Engineer: How does this minibinder sit on its target, a single-stranded DNA-binding protein from Eggerthellaceae?

Target: MKQFTMDGWVTGGRLDRRKTATGREVVSFGFNSPSNRKNGQTGEWESVPQFFDCEYWSRSDRDFRVDLIAPSARLVLCGEPKYEEWQAKDGSKRSKVVFAVRELWAVEQRSRQQPQPAEDGGVYDKDIPF

Starting design: SEYNKAVIPFLLRNGARVVLAYSDDYEELRRYAEEFLRDFEIIEAGEEENELTYLVRTDEGLARVIFERKNGKAYLSAEPVDQ

Here is the predicted structure of the unmutated complex.
């Protein structure tokens, strides 16, 4: 069994939504799930960005989850790491790990738990319907 | 989904409420909620006009699952039980 669970934020620079020939929607996106590390010089804990390449395939035409994947959205992701190989135009073999998201949930923010994105950059606020 | 139990450790560790699903089709979401709840031991349930609440027990602690209707949509959410 190969499985991951991580929480973090959708990064904006790598978000791509497309429809396949079968009409399914796929969302490719970057995701930052930070780690905590003790700084060897200051002795203080710091947040260290950890970036992952993720993809989500819609389950249906009405899959609300596709719309939750937006820049700066805070999500919980579950799924499987997937190893991909291809041959580049120069003939060289290339590979990467893609985190295939099978389930995701949106995190509601309380005012003191984390900095808010720009005032309309997050998916959620208590007054925004899902 | 086989991942449903994964949300509980997160919300307990972070004191966070999450939206599990929503739909403008009440019966679709009700079936989803029943499927989600099947993975958990329900120790208490409550009902109000527009809201059903379920207290669920897990190895990590207690969580509340909330099925509610508002603004023409149905929502399923989960949150830690606060002390």
């Amino acid at each position: 069994m190969k499985q991951f669970t991580m929480d973090g934020w959708v990064t904006g620079g790598r978000l791509d939504r497309r429809k396949t020939a079968t009409g399914r929607e796929v969302v490719s996106f970057g995701f930052n799930s930070p780690s905590n590390r003790k700084n060897g010089q200051t002795g203080e804990w710091e947040s260290v960005p950890q970036f992952f390449d993720c993809e989500y395939w819609s389950r249906s035409d009405r899959d609300f989850r596709v719309d939750l994947i937006a820049p700066s959205a805070r999500l919980v992701l579950c799924g499987e790491p997937k190893y991909e190989e291809w041959q580049a135009k120069d003939g060289s073999k290339r590979s990467k790990v893609v985190f295939a998201v099978r389930e995701l949930w949106a995190v509601e923010q309380r005012s003191r738990q984390q900095p808010q994105p720009a005032e309309d950059g997050g998916v959620y606020d208590k007054d925004i319907p899902f | 989904s086989e991942y449903n139990k994964a949300v509980i450790p997160f919300l307990l560790r972070n004191g966070a409420r999450v939206v599990l699903a929503y739909s403008d089709d009440y019966e679709e979401l009700r079936r989803y909620a029943e499927e989600f709840l099947r993975d958990f031991e329900i120790i208490e349930a409550g009902e109000e006009e527009n809201e059903l609440t379920y207290l669920v027990r897990t190895d990590e602690g207690l969580a509340r699952v909330i099925f509610e209707r508002k603004n023409g949509k149905a929502y399923l959410s989960a949150e830690p039980v606060d002390q």

Analyst: The binder's first helix lays Tyr3, Val7 and Phe10 on the target's sheet. Its first strand and the preceding loop form backbone hydrogen bonds with target Ala106 and Glu108, while binder Ala21 and Tyr22 meet target Phe64. All structures and binding effects here are computed predictions, not measurements. This design is our first template.

Engineer: Is binding impaired by p.Phe10Leu?

Analyst: Yes, severely, the prediction says. The phenylalanine rests against target Asp7, Val76 and Val107, and with leucine no reliable pose emerges. A smaller hydrophobic side chain probably cannot cover that patch.

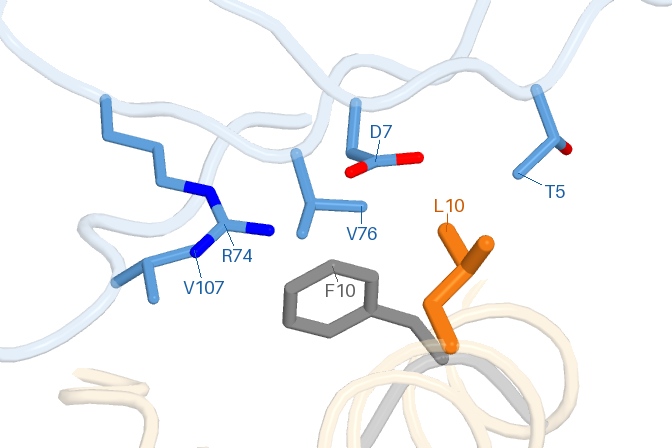
Binder p.Phe10Leu near target Asp7, Val76 and Val107, with the old side chain gray, the new one orange and target residues blue. These views use one predicted model apiece and draw its polar contacts as dashes; the discussion ignores those that don't recur across predictions.

Engineer: Say we engineer in p.Pro9Arg. Gain, loss, or no real change?

Analyst: A predicted gain, so this becomes the template. Neither residue holds a target contact. The pose shifts, and binder Tyr3 and Glu28 lose contacts with target Gly79 and Arg62, respectively. That doesn't explain the gain, but removing proline may steady the first helix.

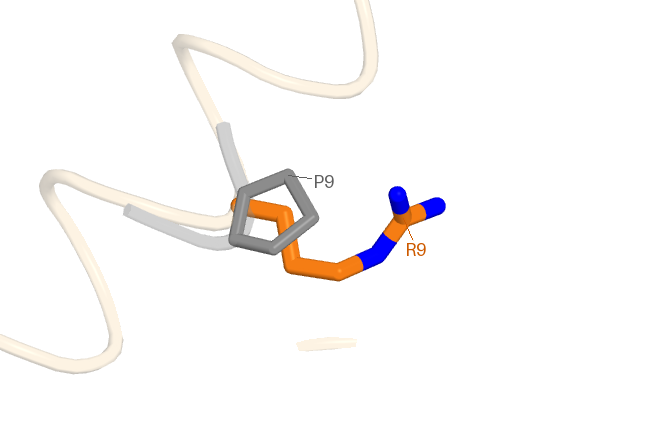
Binder p.Pro9Arg, with no target residue close enough to draw.

Engineer: Would p.Ala45Glu outcompete the template?

Analyst: Plausibly not; they are modelled as evenly matched. Neither side chain on the binder's second strand engages the target, so the charge apparently matters little. The template stays.

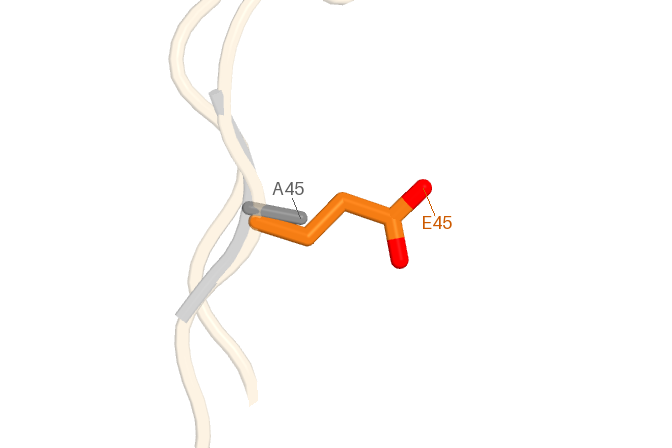
Binder p.Ala45Glu, with no target residue within drawing range.

Engineer: With p.Arg17Asp, should we expect improvement?

Analyst: No, expect no meaningful change. This loop residue trades a salt bridge with target Glu108 for one with target Arg110, which binder Pro80 now touches too. Its backbone hydrogen bond to Glu108 survives. The new contacts may offset having two negative charges close together. We keep arginine.

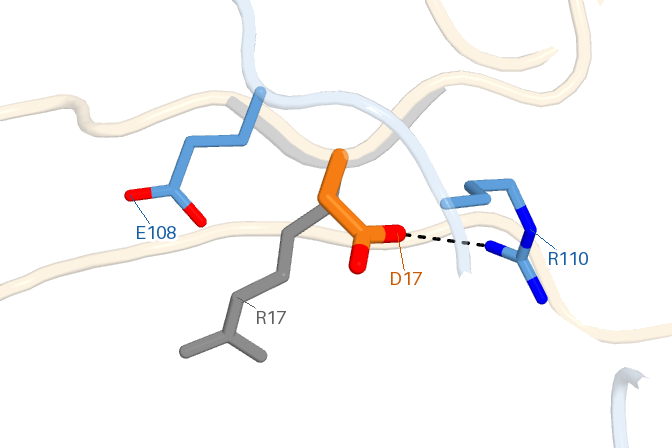
Binder p.Arg17Asp beside target Glu108 and Arg110, with the old binder laid onto the new pose.

Engineer: Quick sanity check on p.Ala16Arg/p.Leu20Val: gain, loss, or wash?

Analyst: A large predicted loss, with no dependable pose. In the template, loop residue Ala16 grazes target Val107 and strand residue Leu20 leans on target Trp105. Arginine might crowd the interface, or valine might fall short; the pair can't separate those explanations.

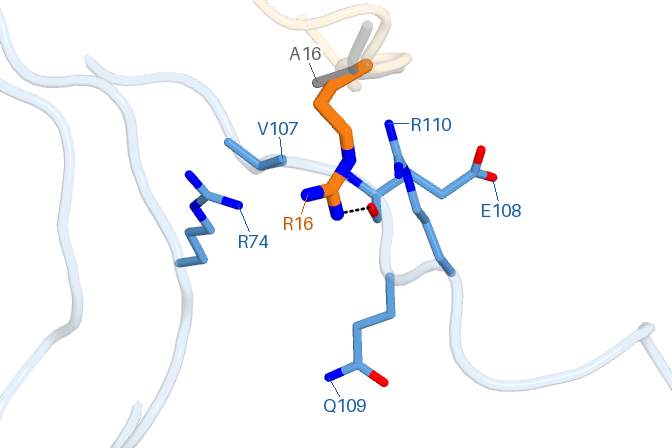
Binder p.Ala16Arg near target Arg74, Val107, Glu108 and Arg110.

Engineer: Say whether p.Tyr22Ser raises binding.

Analyst: It doesn't; predicted binding falls. Tyrosine packs against target Phe64, which serine hardly reaches. Binder Tyr3 regains target Gly79, but that seemingly cannot replace the lost nonpolar surface.

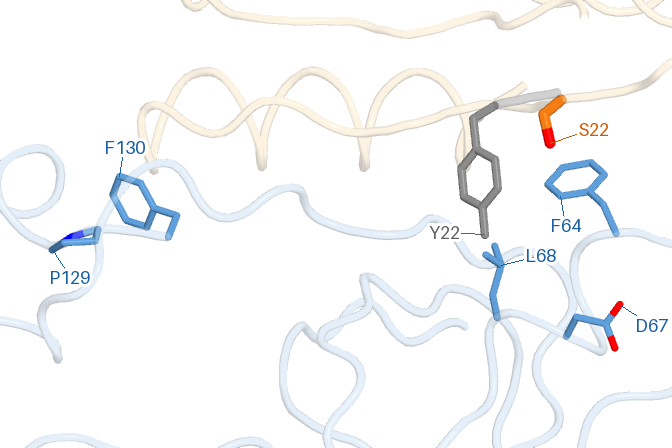
Binder p.Tyr22Ser near target Phe64, Leu68 and Phe130.

Engineer: Is binding impaired by p.Glu2Lys/p.Val7Leu?

Analyst: Yes, heavily, in the model. Lys2 makes fuller contact with target Gln3 than glutamate does, Leu7 keeps valine's contacts with target Val76 and Trp105, and binder Tyr3 picks up target Gly79. These contacts don't explain the drop, and neither helix mutation can be blamed alone.

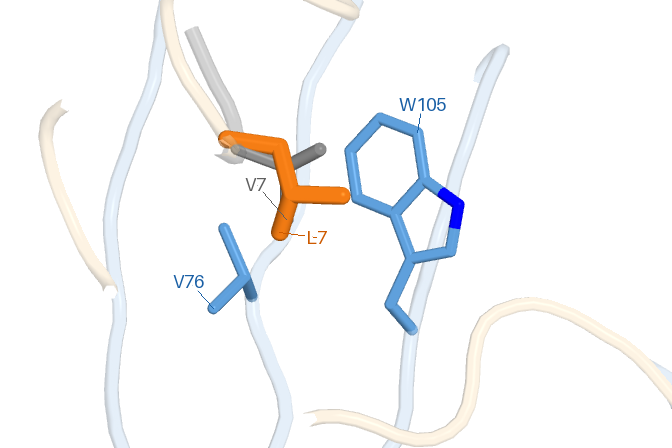
Binder p.Val7Leu against target Val76 and Trp105.

Engineer: Suppose we make p.Leu20Ser/p.Tyr32Leu. Gain, loss, or no real change?

Analyst: A steep predicted loss. Serine only brushes target Trp105, where leucine packs, and the second helix loses Tyr32's light contacts with target Arg65, Glu103 and Trp105. The pose moves, making some new contacts but parting binder Ala21 from target Phe64. I suspect poorer coverage of the tryptophan, to which either mutation could contribute.

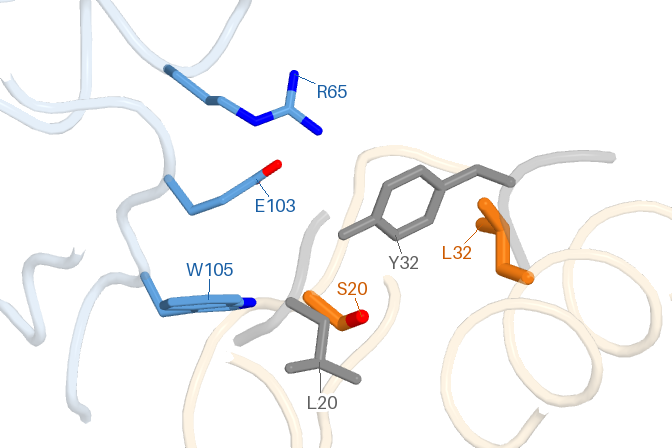
Binder p.Leu20Ser/p.Tyr32Leu near target Arg65, Glu103 and Trp105.

Engineer: Would p.Glu2Met/p.Tyr22Ile outcompete the template?

Analyst: Yes, the prediction suggests it would, and both mutations carry forward. Methionine settles against target Gln3, which glutamate only skims, and isoleucine retains the contact with target Phe64 as the pose shifts. An aromatic ring thus seems unnecessary at binder position 22, though credit belongs to the pair.

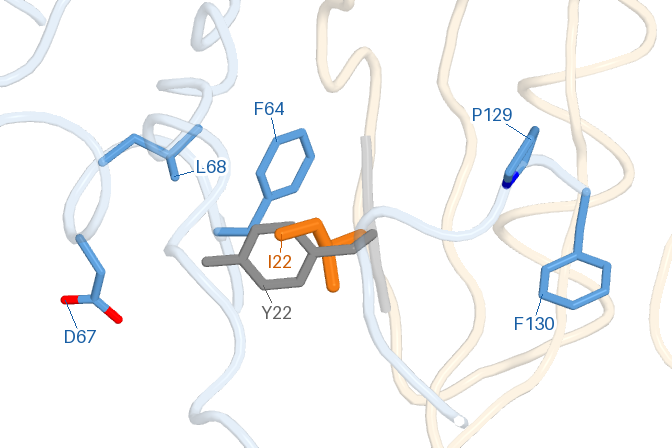
Binder p.Tyr22Ile near target Phe64, Leu68 and Phe130.

Engineer: If we introduce p.Val7Ala, should the binder improve?

Analyst: No, expect a sharp decline. Both side chains touch target Trp105, so the contact alone doesn't account for it. Alanine probably leaves space unfilled between the helix and that broad ring.

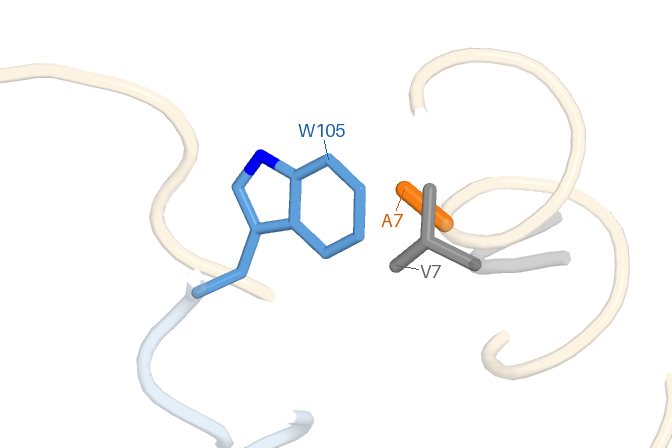
Binder p.Val7Ala beside target Trp105.

Engineer: And p.Ala6Ser: gain, loss, or wash?

Analyst: A predicted wash. Either helix residue only grazes target Thr5 and Cys78, so the hydroxyl appears to add little. The template keeps alanine.

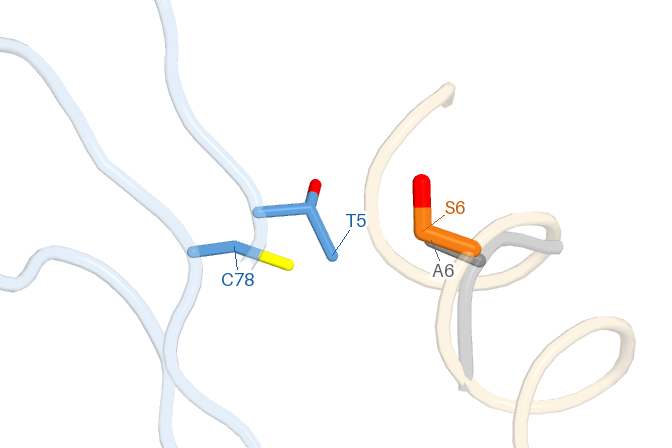
Binder p.Ala6Ser near target Thr5 and Cys78.

Engineer: Tell me whether p.Asn14Pro raises binding.

Analyst: It doesn't; predicted binding drops drastically, and no convincing pose remains. Asparagine only just reaches target Arg74, so the likelier cause is the backbone. Proline lacks an amide hydrogen and may distort the end of the first helix.

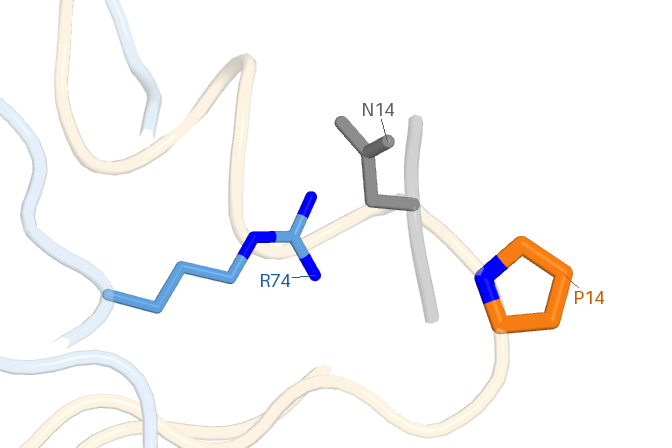
Binder p.Asn14Pro near target Arg74, with the mutant laid onto the earlier design's pose.

Engineer: Is binding impaired by p.Asn14Gly?

Analyst: Yes, it's predicted to be, though less than with proline. The faint contact with target Arg74 disappears, and flexible glycine may loosen the helix. Both mutants fit a position that supports the binder's local shape.

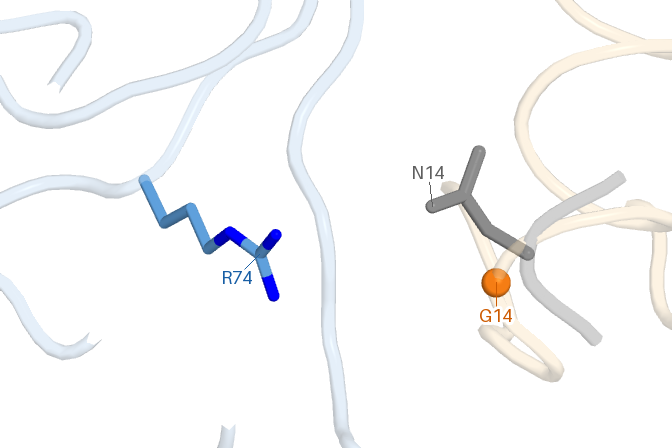
Binder p.Asn14Gly near target Arg74.

Engineer: Say we build p.Asn4Thr/p.Ala21Asn. Gain, loss, or no real change?

Analyst: A modelled loss. Thr4 gives up a slight touch on target Trp105. Asn21 keeps target Phe64, adds Arg65, and hydrogen-bonds to Glu103 and the Leu104 backbone. But the pose shifts, and despite other new contacts, binder Tyr3, Leu20 and Ile22 lose target Glu103, Trp105 and Phe64, respectively. The hydrogen bonds may not repay that packing, though neither mutation is isolated.

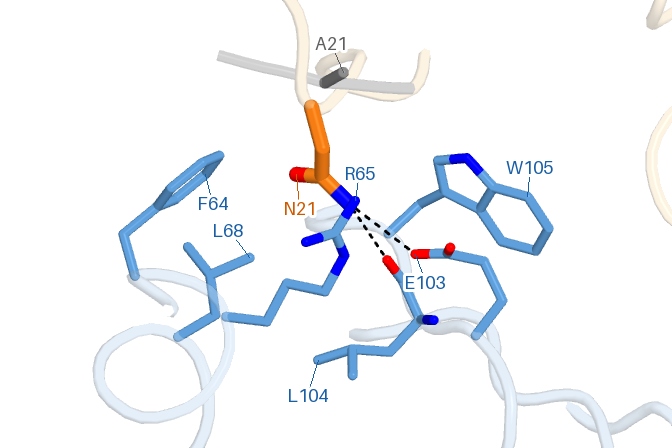
Binder p.Ala21Asn among target Phe64, Arg65, Glu103, Leu104 and Trp105.

Engineer: Would p.Ala21Val outcompete the template?

Analyst: No, it is predicted to lose. Valine contacts target Phe64 just as alanine does. My inference is that this strand position has little spare room, which would fit the asparagine mutant too.

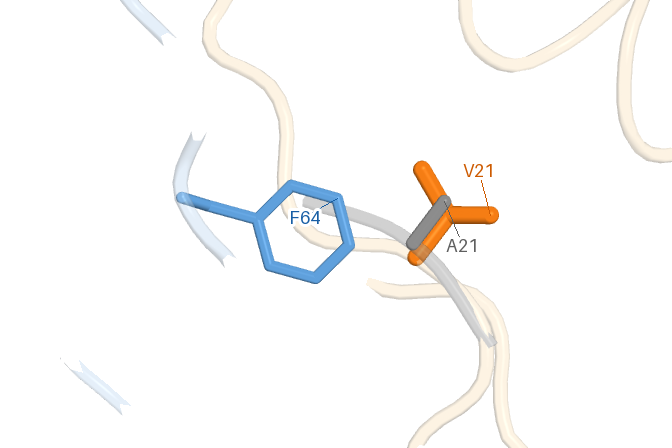
Binder p.Ala21Val against target Phe64.

Engineer: Should we expect improvement from p.Phe10Lys?

Analyst: No, expect a major decline. Lysine leaves phenylalanine's patch at target Asp7, Val76 and Val107 for Cys78, Trp105 and a salt bridge with Glu103. The pose changes, pulling binder Met2 off target Gln3, and binder Ala21 and Ile22 off target Phe64. New contacts, including some with target Leu68, don't compensate. As with leucine, the ring seems hard to replace.

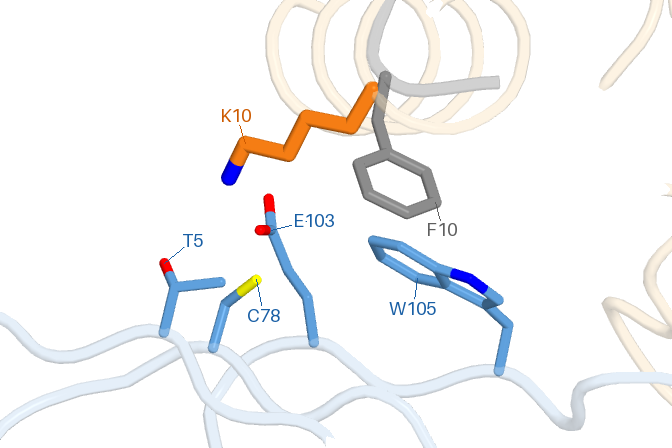
Binder p.Phe10Lys near target Cys78, Glu103 and Trp105, with the old binder laid onto the new pose.

Engineer: Quick check on p.Ala74Ile: gain, loss, or wash?

Analyst: A predicted gain, and we keep it. Neither residue on the binder's fifth strand has a lasting target contact, but binder Phe36 now meets target Trp105. Isoleucine suits strands and may improve the internal packing that positions Phe36.

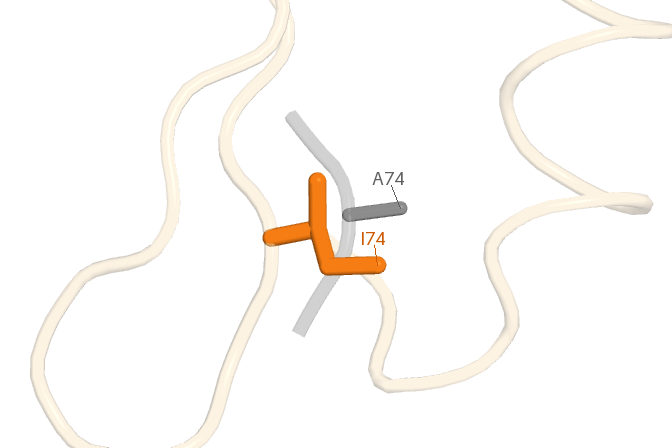
Binder p.Ala74Ile, with no target residue near enough to show.

Engineer: Which design comes out best overall?

Analyst: The one carrying p.Glu2Met/p.Pro9Arg/p.Tyr22Ile/p.Ala74Ile. Its interface is modelled with confidence, and it is predicted to bind far better than the starting design.

Final design: SMYNKAVIRFLLRNGARVVLAISDDYEELRRYAEEFLRDFEIIEAGEEENELTYLVRTDEGLARVIFERKNGKIYLSAEPVDQ

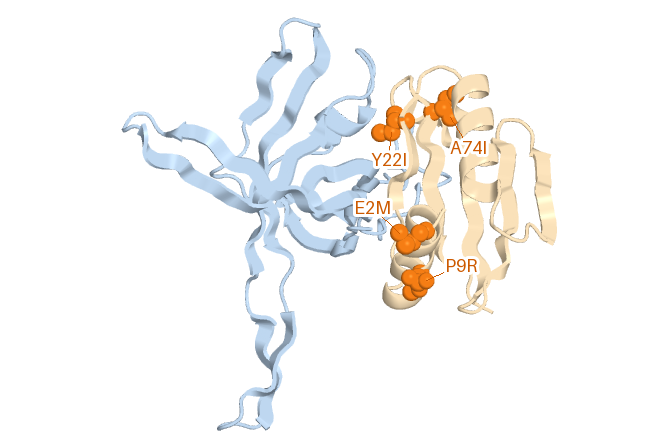
The final complex, target pale blue and binder pale orange, with side chains that differ from the start as orange spheres.

Engineer: So what does this target want from a binder?

Analyst: The predictions favor nonpolar side chains of well-matched size. Binder Phe10 supplies a ring over target Val76 and Val107. Target Trp105 is surrounded by binder Val7, Val18, Leu20 and Phe36, with a hydrogen bond from binder Tyr32. Target Phe64 prefers a small residue at binder position 21 and a sizeable hydrophobic one at 22. Binder Met2 and Tyr3 cover target Gln3, Cys78 and Arg102, while binder residues 17 and 19 provide backbone hydrogen bonds, with either charge tolerated at 17.

Away from the contacts, the predictions favor helix-friendly arginine at binder position 9 and isoleucine at 74. They argue against proline or glycine at 14, shrinking Val7 or Phe10, enlarging Ala21, and trading hydrophobic packing for new polar contacts.